The target is a phage tail collar domain-containing protein from Enterobacterales, possibly just one domain of it: MRKEKSSCQSGRWGGIDNYPIGSPIPWPSTTPPPGYFVMAGQRFSCGSYPQLARAYPGCVLPDLRGVFIRGLDNDRGQDPGRTILSFQADQSNMTASYGGALHGHHRGMTYYYPGGQEVRPKNVAFNYIVKAG

The starting design is a 72-residue minibinder: MTAKEEAIKLLKKYKEKGDEDIAFQNALVDFQEKFGDKYSNKELLEIIKEALKEEKLEFKNSEKNIRNVFPQ

Predicted starting complex, target first:
């Protein structure tokens, strides 16, 4: 009697469940699979999801809605001073070019981006989901 | 304050914050943290259901959130 090939995991997603608990995963639907959370900044029960709690000890998921994940700098110098999971706001390169009064006239410089308009690459929106346990 | 009164307070708190995607799950987790030593998960859920009915509150994805906080 030879042993089973253990490849019969209902035949669906062999190896898909190898993702580490806590790892963000791009998901192409608004509905996560059973056992997964959309990462939206919510609390989760530490007692019900002890492995997820090891990845996120405060038992609060990061809110990844509408943001990009960026590689931690690790002293490379491309994004210095960052800590793991920290949030980074957008940044624009506006330069004010006028100085002094112009006899009550408009100074001719303005910041067109109230609220800090972002510069972004073309993209396709996925949810980020996480295996809860 | 009774457990039901606190459940109502938590549900209203997160409803007013307006983040529909996470409001109910946050309320459930907070309630479980406060009263999980005194009540079983079934009892906590029954108290939450009574609070929802009494206040006529509805939340997005309520059945999924219940399953997420009280898996079984």
């Amino acid at each position: 009697m030879r042993k089973e090939k253990s490849s019969c995991q209902s035949g669906r997603w062999g190896g898909i469940d190898n993702y580490p608990i806590g790892s963000p995963i791009p998901w192409p639907s608004t509905t996560p699979p059973p056992g997964y959370f959309v990462m939206a900044g919510q609390r989760f029960s530490c007692g019900s999801y002890p492995q997820l709690a090891r990845a996120y000890p405060g038992c609060v998921l990061p809110d990844l809605r509408g943001v990009f994940i960026r590689g931690l700098d690790n002293d490379r110098g491309q994004d210095p001073g960052r800590t793991i999971l920290s949030f980074q706001a957008d940044q624009s390169n506006m330069t004010a070019s006028y100085g002094g009064a112009l006899h009550g006239h408009h100074r001719g410089m303005t910041y067109y981006y109230p609220g800090g308009q972002e510069v972004r690459p073309k993209n396709v929106a996925f949810n980020y989901i996480v295996k809860a346990g | 304050m009774t457990a039901k009164e606190e459940a109502i307070k938590l549900l209203k708190k997160y409803k007013e914050k307006g983040d529909e995607d996470i409001a109910f799950q946050n309320a459930l987790v907070d309630f479980q943290e406060k009263f999980g030593d005194k009540y079983s998960n079934k009892e906590l859920l029954e108290i939450i259901k009574e609070a929802l009915k009494e206040e006529k509150l509805e939340f997005k994805n309520s059945e999924k959130n219940i399953r997420n906080v009280f898996p079984q």

The site comprises target Phe37 and Val38 in strands, and Ala40, Gln42, Arg43, Phe44, Ser45, Ser48, Tyr49 and Arg65 in loops. The binder meets it with its second and fourth helices and nearby loops. All structures and binding effects here are computed rather than measured, and may be mistaken.

## Candidate 1

What happens when binder Gln32 to Ser and Glu33 to Met, in helix 2, join Pro71 to Lys in the terminal loop?

Result: The candidate ranks far worse than the start. Originally, Gln32 hydrogen-bonds to target Ser45, Glu33 forms a salt bridge with target Arg43, and Pro71 rests against target Ser48. The mutant cannot be placed reliably, and no single mutation can be blamed.

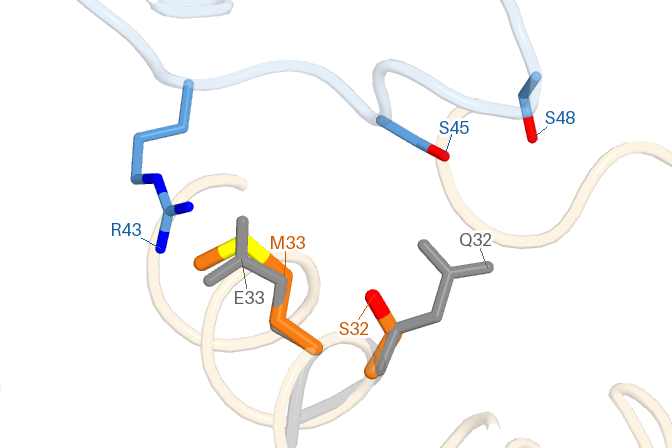
Glu33 to Met and Gln32 to Ser are overlaid on the earlier pose, with old side chains gray, new ones orange, and target Arg43, Ser45 and Ser48 blue. In every panel, a dashed line is a polar contact in that particular model; the text goes by what most predictions agree on, which may be fewer bonds.

## Candidate 2

How does Ile22 to Tyr, in the binder loop before helix 2, fare?

Result: It scores above the start and is carried forward. Both side chains lie against target Ala40 and Gln42, but neighboring contacts shift. Binder Asn26 gains packing with target Arg43, and binder Val29 with target Ser45. Binder Asp19 is no longer near the like-charged target Asp63, while binder Asp21 loses its salt bridge to target Arg65. The larger ring may seat the helix more favorably.

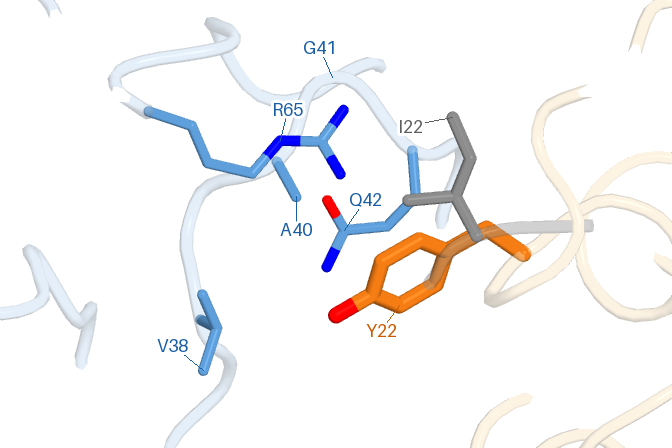
Ile22 to Tyr is shown with target Val38, Ala40, Gly41, Gln42 and Arg65.

## Candidate 3

What does Gln32 to Leu do in binder helix 2?

Result: This mutation is computed to be unfavorable. Glutamine hydrogen-bonds to target Ser45, whereas leucine only grazes it, and binder Val29 loses its contact with that serine too. A nonpolar side chain is probably a poor partner here.

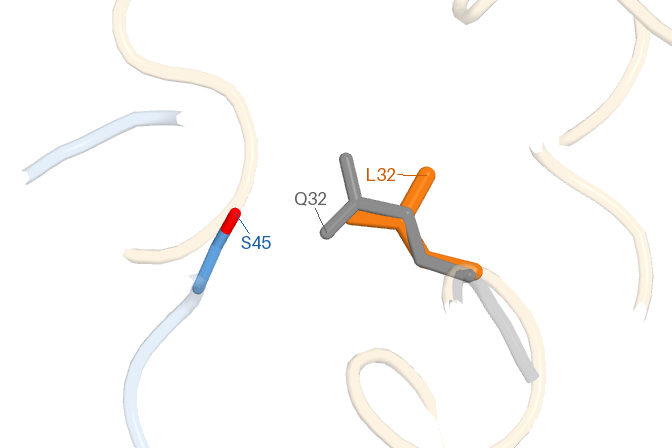
Gln32 to Leu appears beside target Ser45.

## Candidate 4

How does Asn26 to Ile, earlier in the same binder helix, compare?

Result: It falls far below the best design so far by the score. Asn26 fits against target Arg43 and hydrogen-bonds to its backbone. Isoleucine's side chain cannot make that bond, a plausible cause, although the mutant yields no dependable pose to inspect.

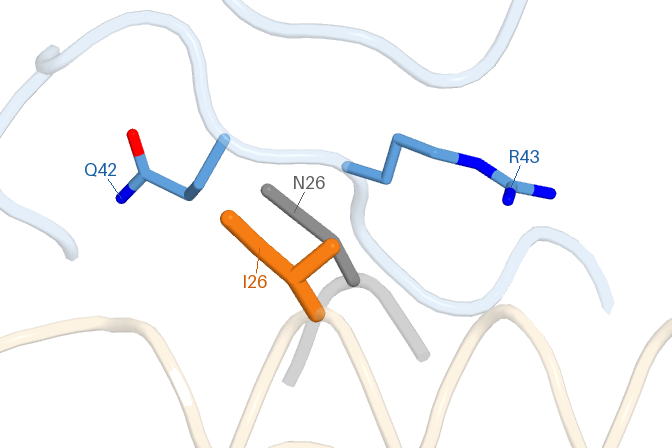
Asn26 to Ile is drawn with target Gln42 and Arg43.

## Candidate 5

What follows from combining binder Tyr14 to Phe in helix 1, Glu33 to Gln and Pro71 to Tyr?

Result: The combination is computed to be strongly unfavorable. Beforehand, Tyr14 brushes target Arg43, Glu33 pairs with its charge, and Pro71 meets target Ser48. Afterward, the binder's placement is uncertain. Neutralizing Glu33 may contribute, but its effect is not isolated.

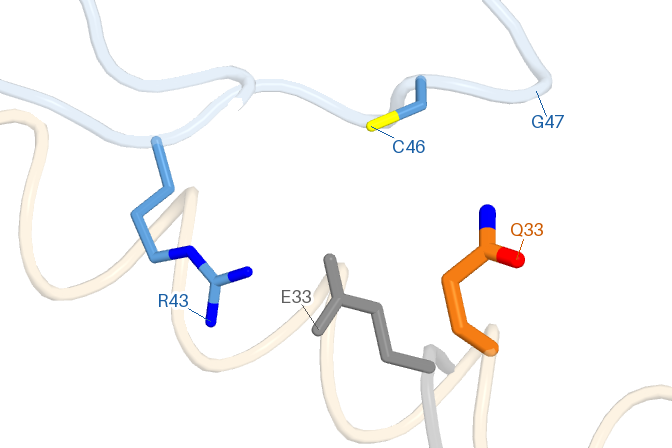
Glu33 to Gln is overlaid on the earlier pose near target Arg43, Cys46 and Gly47.

## Candidate 6

Where does the binder loop mutation Tyr22 to Val rank?

Result: It ranks worse, so tyrosine stays. Valine still touches target Ala40 and Gln42, but the surrounding contacts revert to their starting pattern. Binder Asn26 and Val29 lose their added packing, binder Asp19 again approaches target Asp63, and binder Asp21 regains target Arg65. Since isoleucine behaves similarly, tyrosine's advantage may lie in how it positions its neighbors.

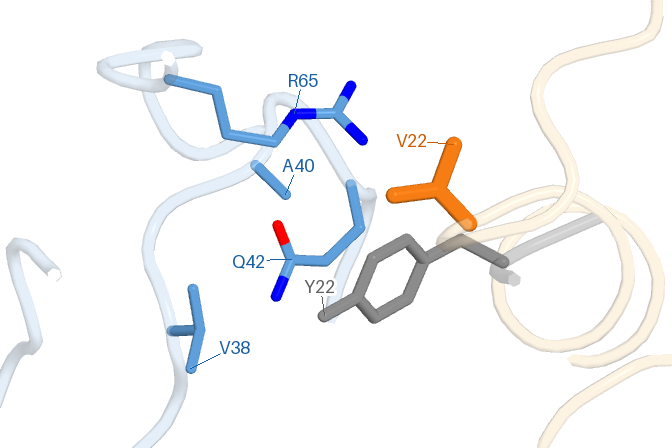
Tyr22 to Val is shown among target Val38, Ala40, Gln42 and Arg65.

## Candidate 7

What is the effect of Pro71 to Val, near the binder's end?

Result: Valine is inferior by the score. Proline nestles against target Ser48, while valine makes only a glancing contact with target Tyr49. Proline's ring restricts the backbone and may hold this loop against the target.

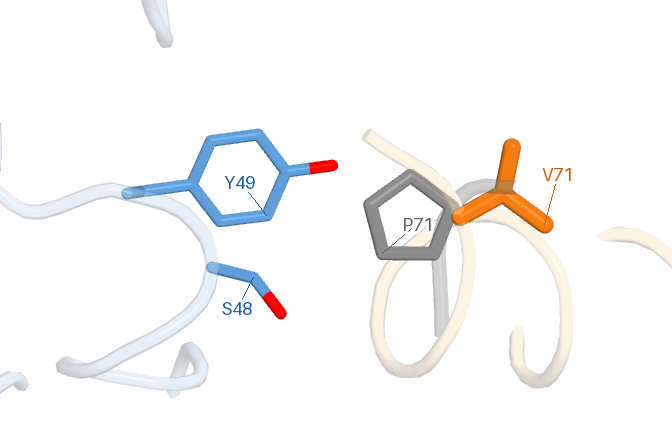
Pro71 to Val appears with target Ser48 and Tyr49.

## Candidate 8

How does the binder respond to Gln32 to Glu in helix 2?

Result: The candidate ranks better and becomes the best design so far. Both residues hydrogen-bond to target Ser45, so the contacts alone do not explain the gain. A charged carboxylate may accept that bond more strongly than an amide, whereas leucine's side chain cannot accept it at all.

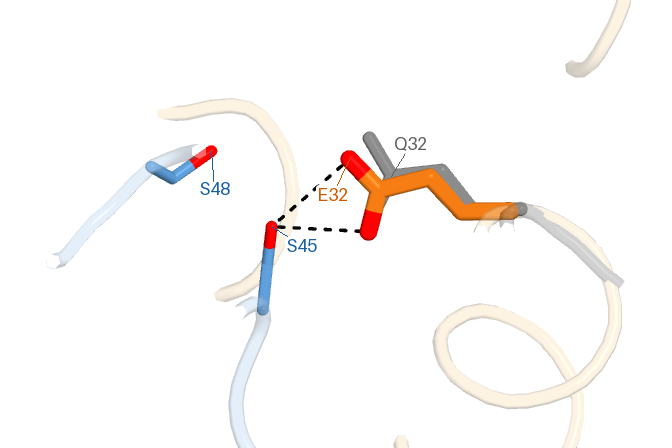
Gln32 to Glu is drawn beside target Ser45 and Ser48.

## Candidate 9

What comes of lengthening an acidic side chain in binder helix 2, with Asp30 to Glu?

Result: The ranking is essentially unchanged, and Asp30 is retained. Its salt bridge with target Arg43 gives way to a marginal contact. That bridge may be dispensable, perhaps because binder Glu33 also pairs with the arginine.

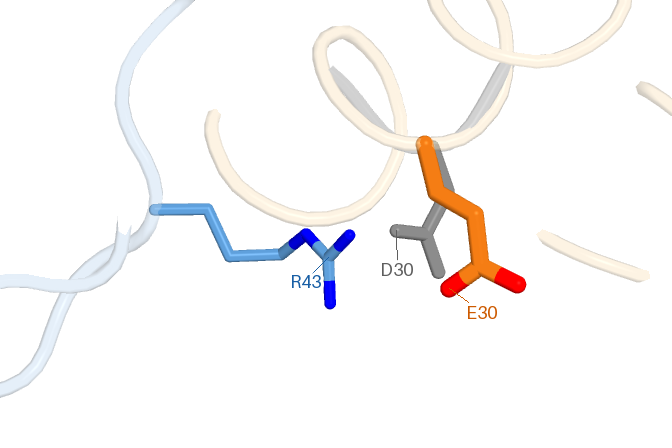
Asp30 to Glu is shown next to target Arg43.

## Candidate 10

How does Asp19 to Lys, a charge reversal in a binder loop, score?

Result: It scores below the best design so far. Aspartate forms a salt bridge with target Arg65, while lysine finds no lasting partner. The loss of that attraction likely explains the drop.

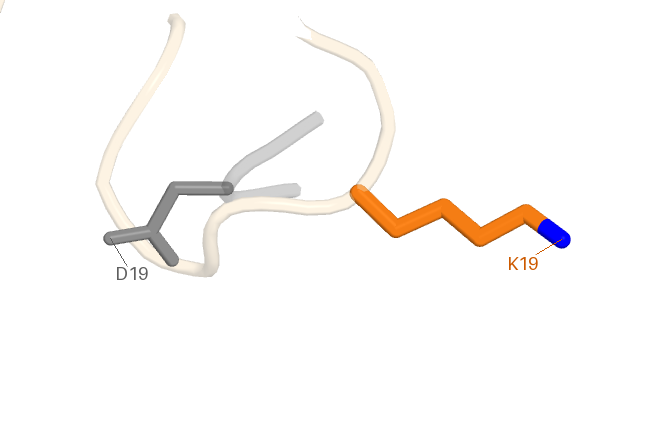
Asp19 to Lys is shown with the old binder overlaid on the new pose and no target residue near enough to draw.

## Candidate 11

What does Pro71 to Leu do in the binder's terminal loop?

Result: Leucine ranks worse. Like valine, it gives up the packing with target Ser48 and merely skims target Tyr49. Together, the two suggest that proline's shape matters more here than hydrophobic bulk.

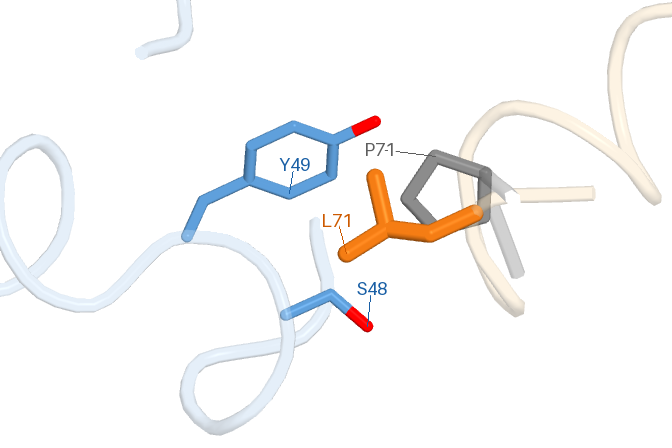
Pro71 to Leu appears beside target Ser48 and Tyr49.

## Candidate 12

How does Val29 to His, within binder helix 2, turn out?

Result: By the score, it is greatly inferior. Valine sits against target Arg43, Phe44 and Ser45, and with histidine no reliable arrangement emerges. The larger, more polar ring probably fits this space poorly.

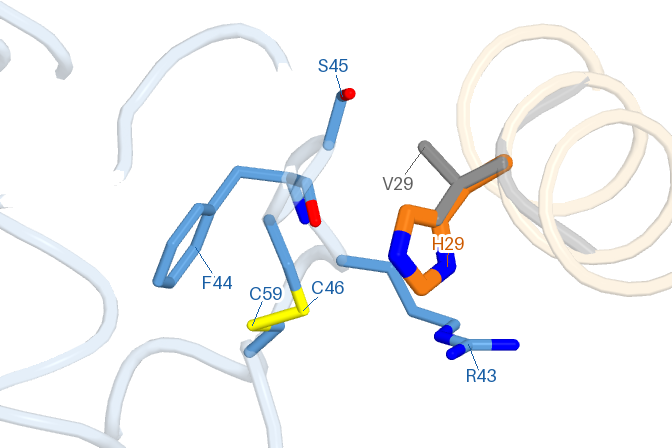
Val29 to His is overlaid on the earlier pose among target Arg43, Phe44, Ser45, Cys46 and Cys59.

## Candidate 13

What if binder helix 2 takes Asn26 to Gly, Glu32 to Gln and Glu33 to Asp together?

Result: The trio ranks far worse. Gln32 keeps the hydrogen bond to target Ser45, and Asp33 keeps the salt bridge to target Arg43. Gly26, however, loses the bond to that arginine's backbone and hardly reaches the residue. Glycine, which also tends to loosen helices, is a reasonable suspect, but the candidate undoes the favorable Glu32 as well, so the causes cannot be separated.

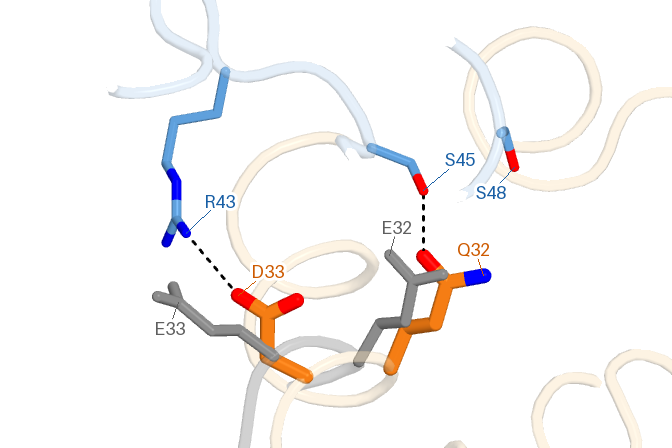
Glu32 to Gln and Glu33 to Asp are drawn with target Arg43, Ser45 and Ser48.

## Candidate 14

How does binder Val29 to Thr, a swap between similar shapes, compare?

Result: The swap is computed to be unfavorable. Threonine stays against target Arg43 and Phe44 but loses target Ser45. It replaces a methyl group with a hydroxyl, so, taken with histidine, it suggests a preference for a compact nonpolar side chain.

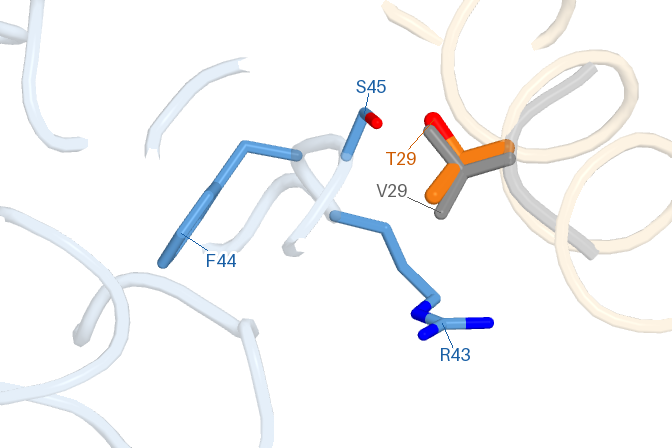
Val29 to Thr is shown against target Arg43, Phe44 and Ser45.

## Candidate 15

What happens with binder Lys17 to Asn in a loop, plus Ser62 to Val and Asn68 to Ser in helix 4?

Result: This candidate is superior by the score, and all three mutations are kept. Positions 17 and 62 have no persistent target contact before or after. Ser68, like asparagine, leans on target Phe37 and makes a backbone hydrogen bond with target Tyr49. The contacts leave the gain unexplained, and no one mutation can take the credit.

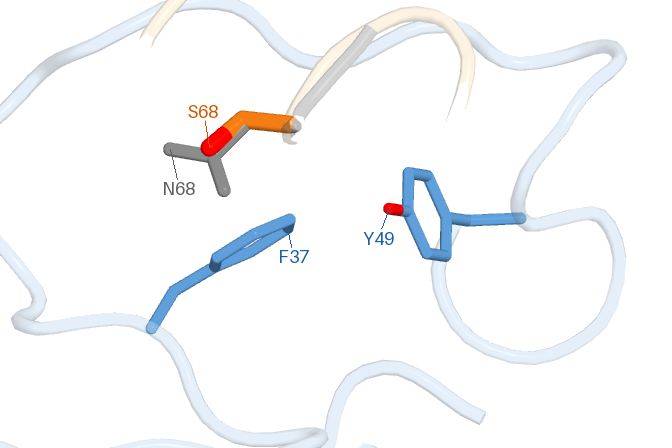
Asn68 to Ser appears with target Phe37 and Tyr49.

## Candidate 16

How do binder Gln25 to Asn and Asn26 to Tyr, in helix 2, fare alongside Pro71 to Tyr?

Result: They score far below the best design so far. Gln25 and Asn26 both hydrogen-bond to the backbone of target Arg43, and Pro71 lies against target Ser48 and Tyr49. The mutant has no trustworthy pose. Altered reach and bulk could disrupt any of these contacts.

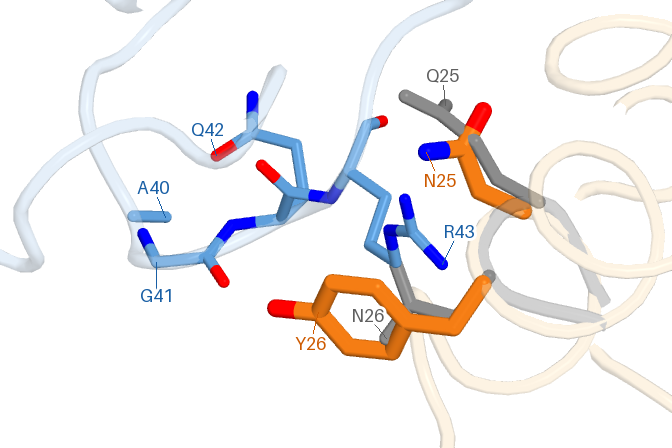
Asn26 to Tyr and Gln25 to Asn are overlaid on the earlier pose near target Ala40, Gly41, Gln42 and Arg43.

## The final design

The best design overall is candidate 15: MTAKEEAIKLLKKYKENGDEDYAFQNALVDFEEKFGDKYSNKELLEIIKEALKEEKLEFKNVEKNIRSVFPQ

It carries Lys17 to Asn, Ile22 to Tyr, Gln32 to Glu, Ser62 to Val and Asn68 to Ser. It ranks far better than the start, and its interface is predicted with confidence.

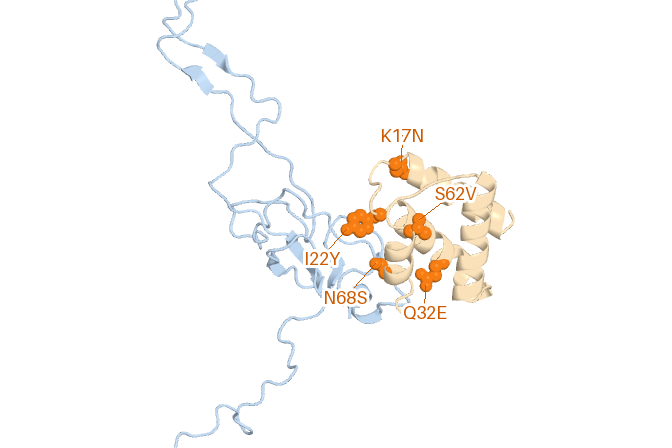
The final complex shows the target in pale blue, the binder in pale orange, and side chains changed from the start as orange spheres.

## What this target wants

The predictions favor a binder whose helix 2 follows the target loop from Arg43 to Ser45. Binder Gln25 and Asn26 offer amides to the backbone of target Arg43, while binder Asp30 and Glu33 complement its charge, with position 30 also tolerating glutamate. Binder position 29 does best with compact, nonpolar valine, and position 32 with a hydrogen-bond partner for target Ser45, preferably glutamate.

On one flank, the predictions favor aromatic Tyr22 in the binder against target Ala40 and Gln42, and acidic Asp19 facing target Arg65. On the other, binder Ser68 and Val69 make backbone hydrogen bonds with target Tyr49 and Ser48 respectively, and binder Pro71 rests against both.

The binder changes predicted to be most harmful on their own are isoleucine at 26 and histidine at 29. The predictions also argue against lysine at 19, isoleucine or valine at 22, threonine at 29, leucine at 32, and valine or leucine at 71.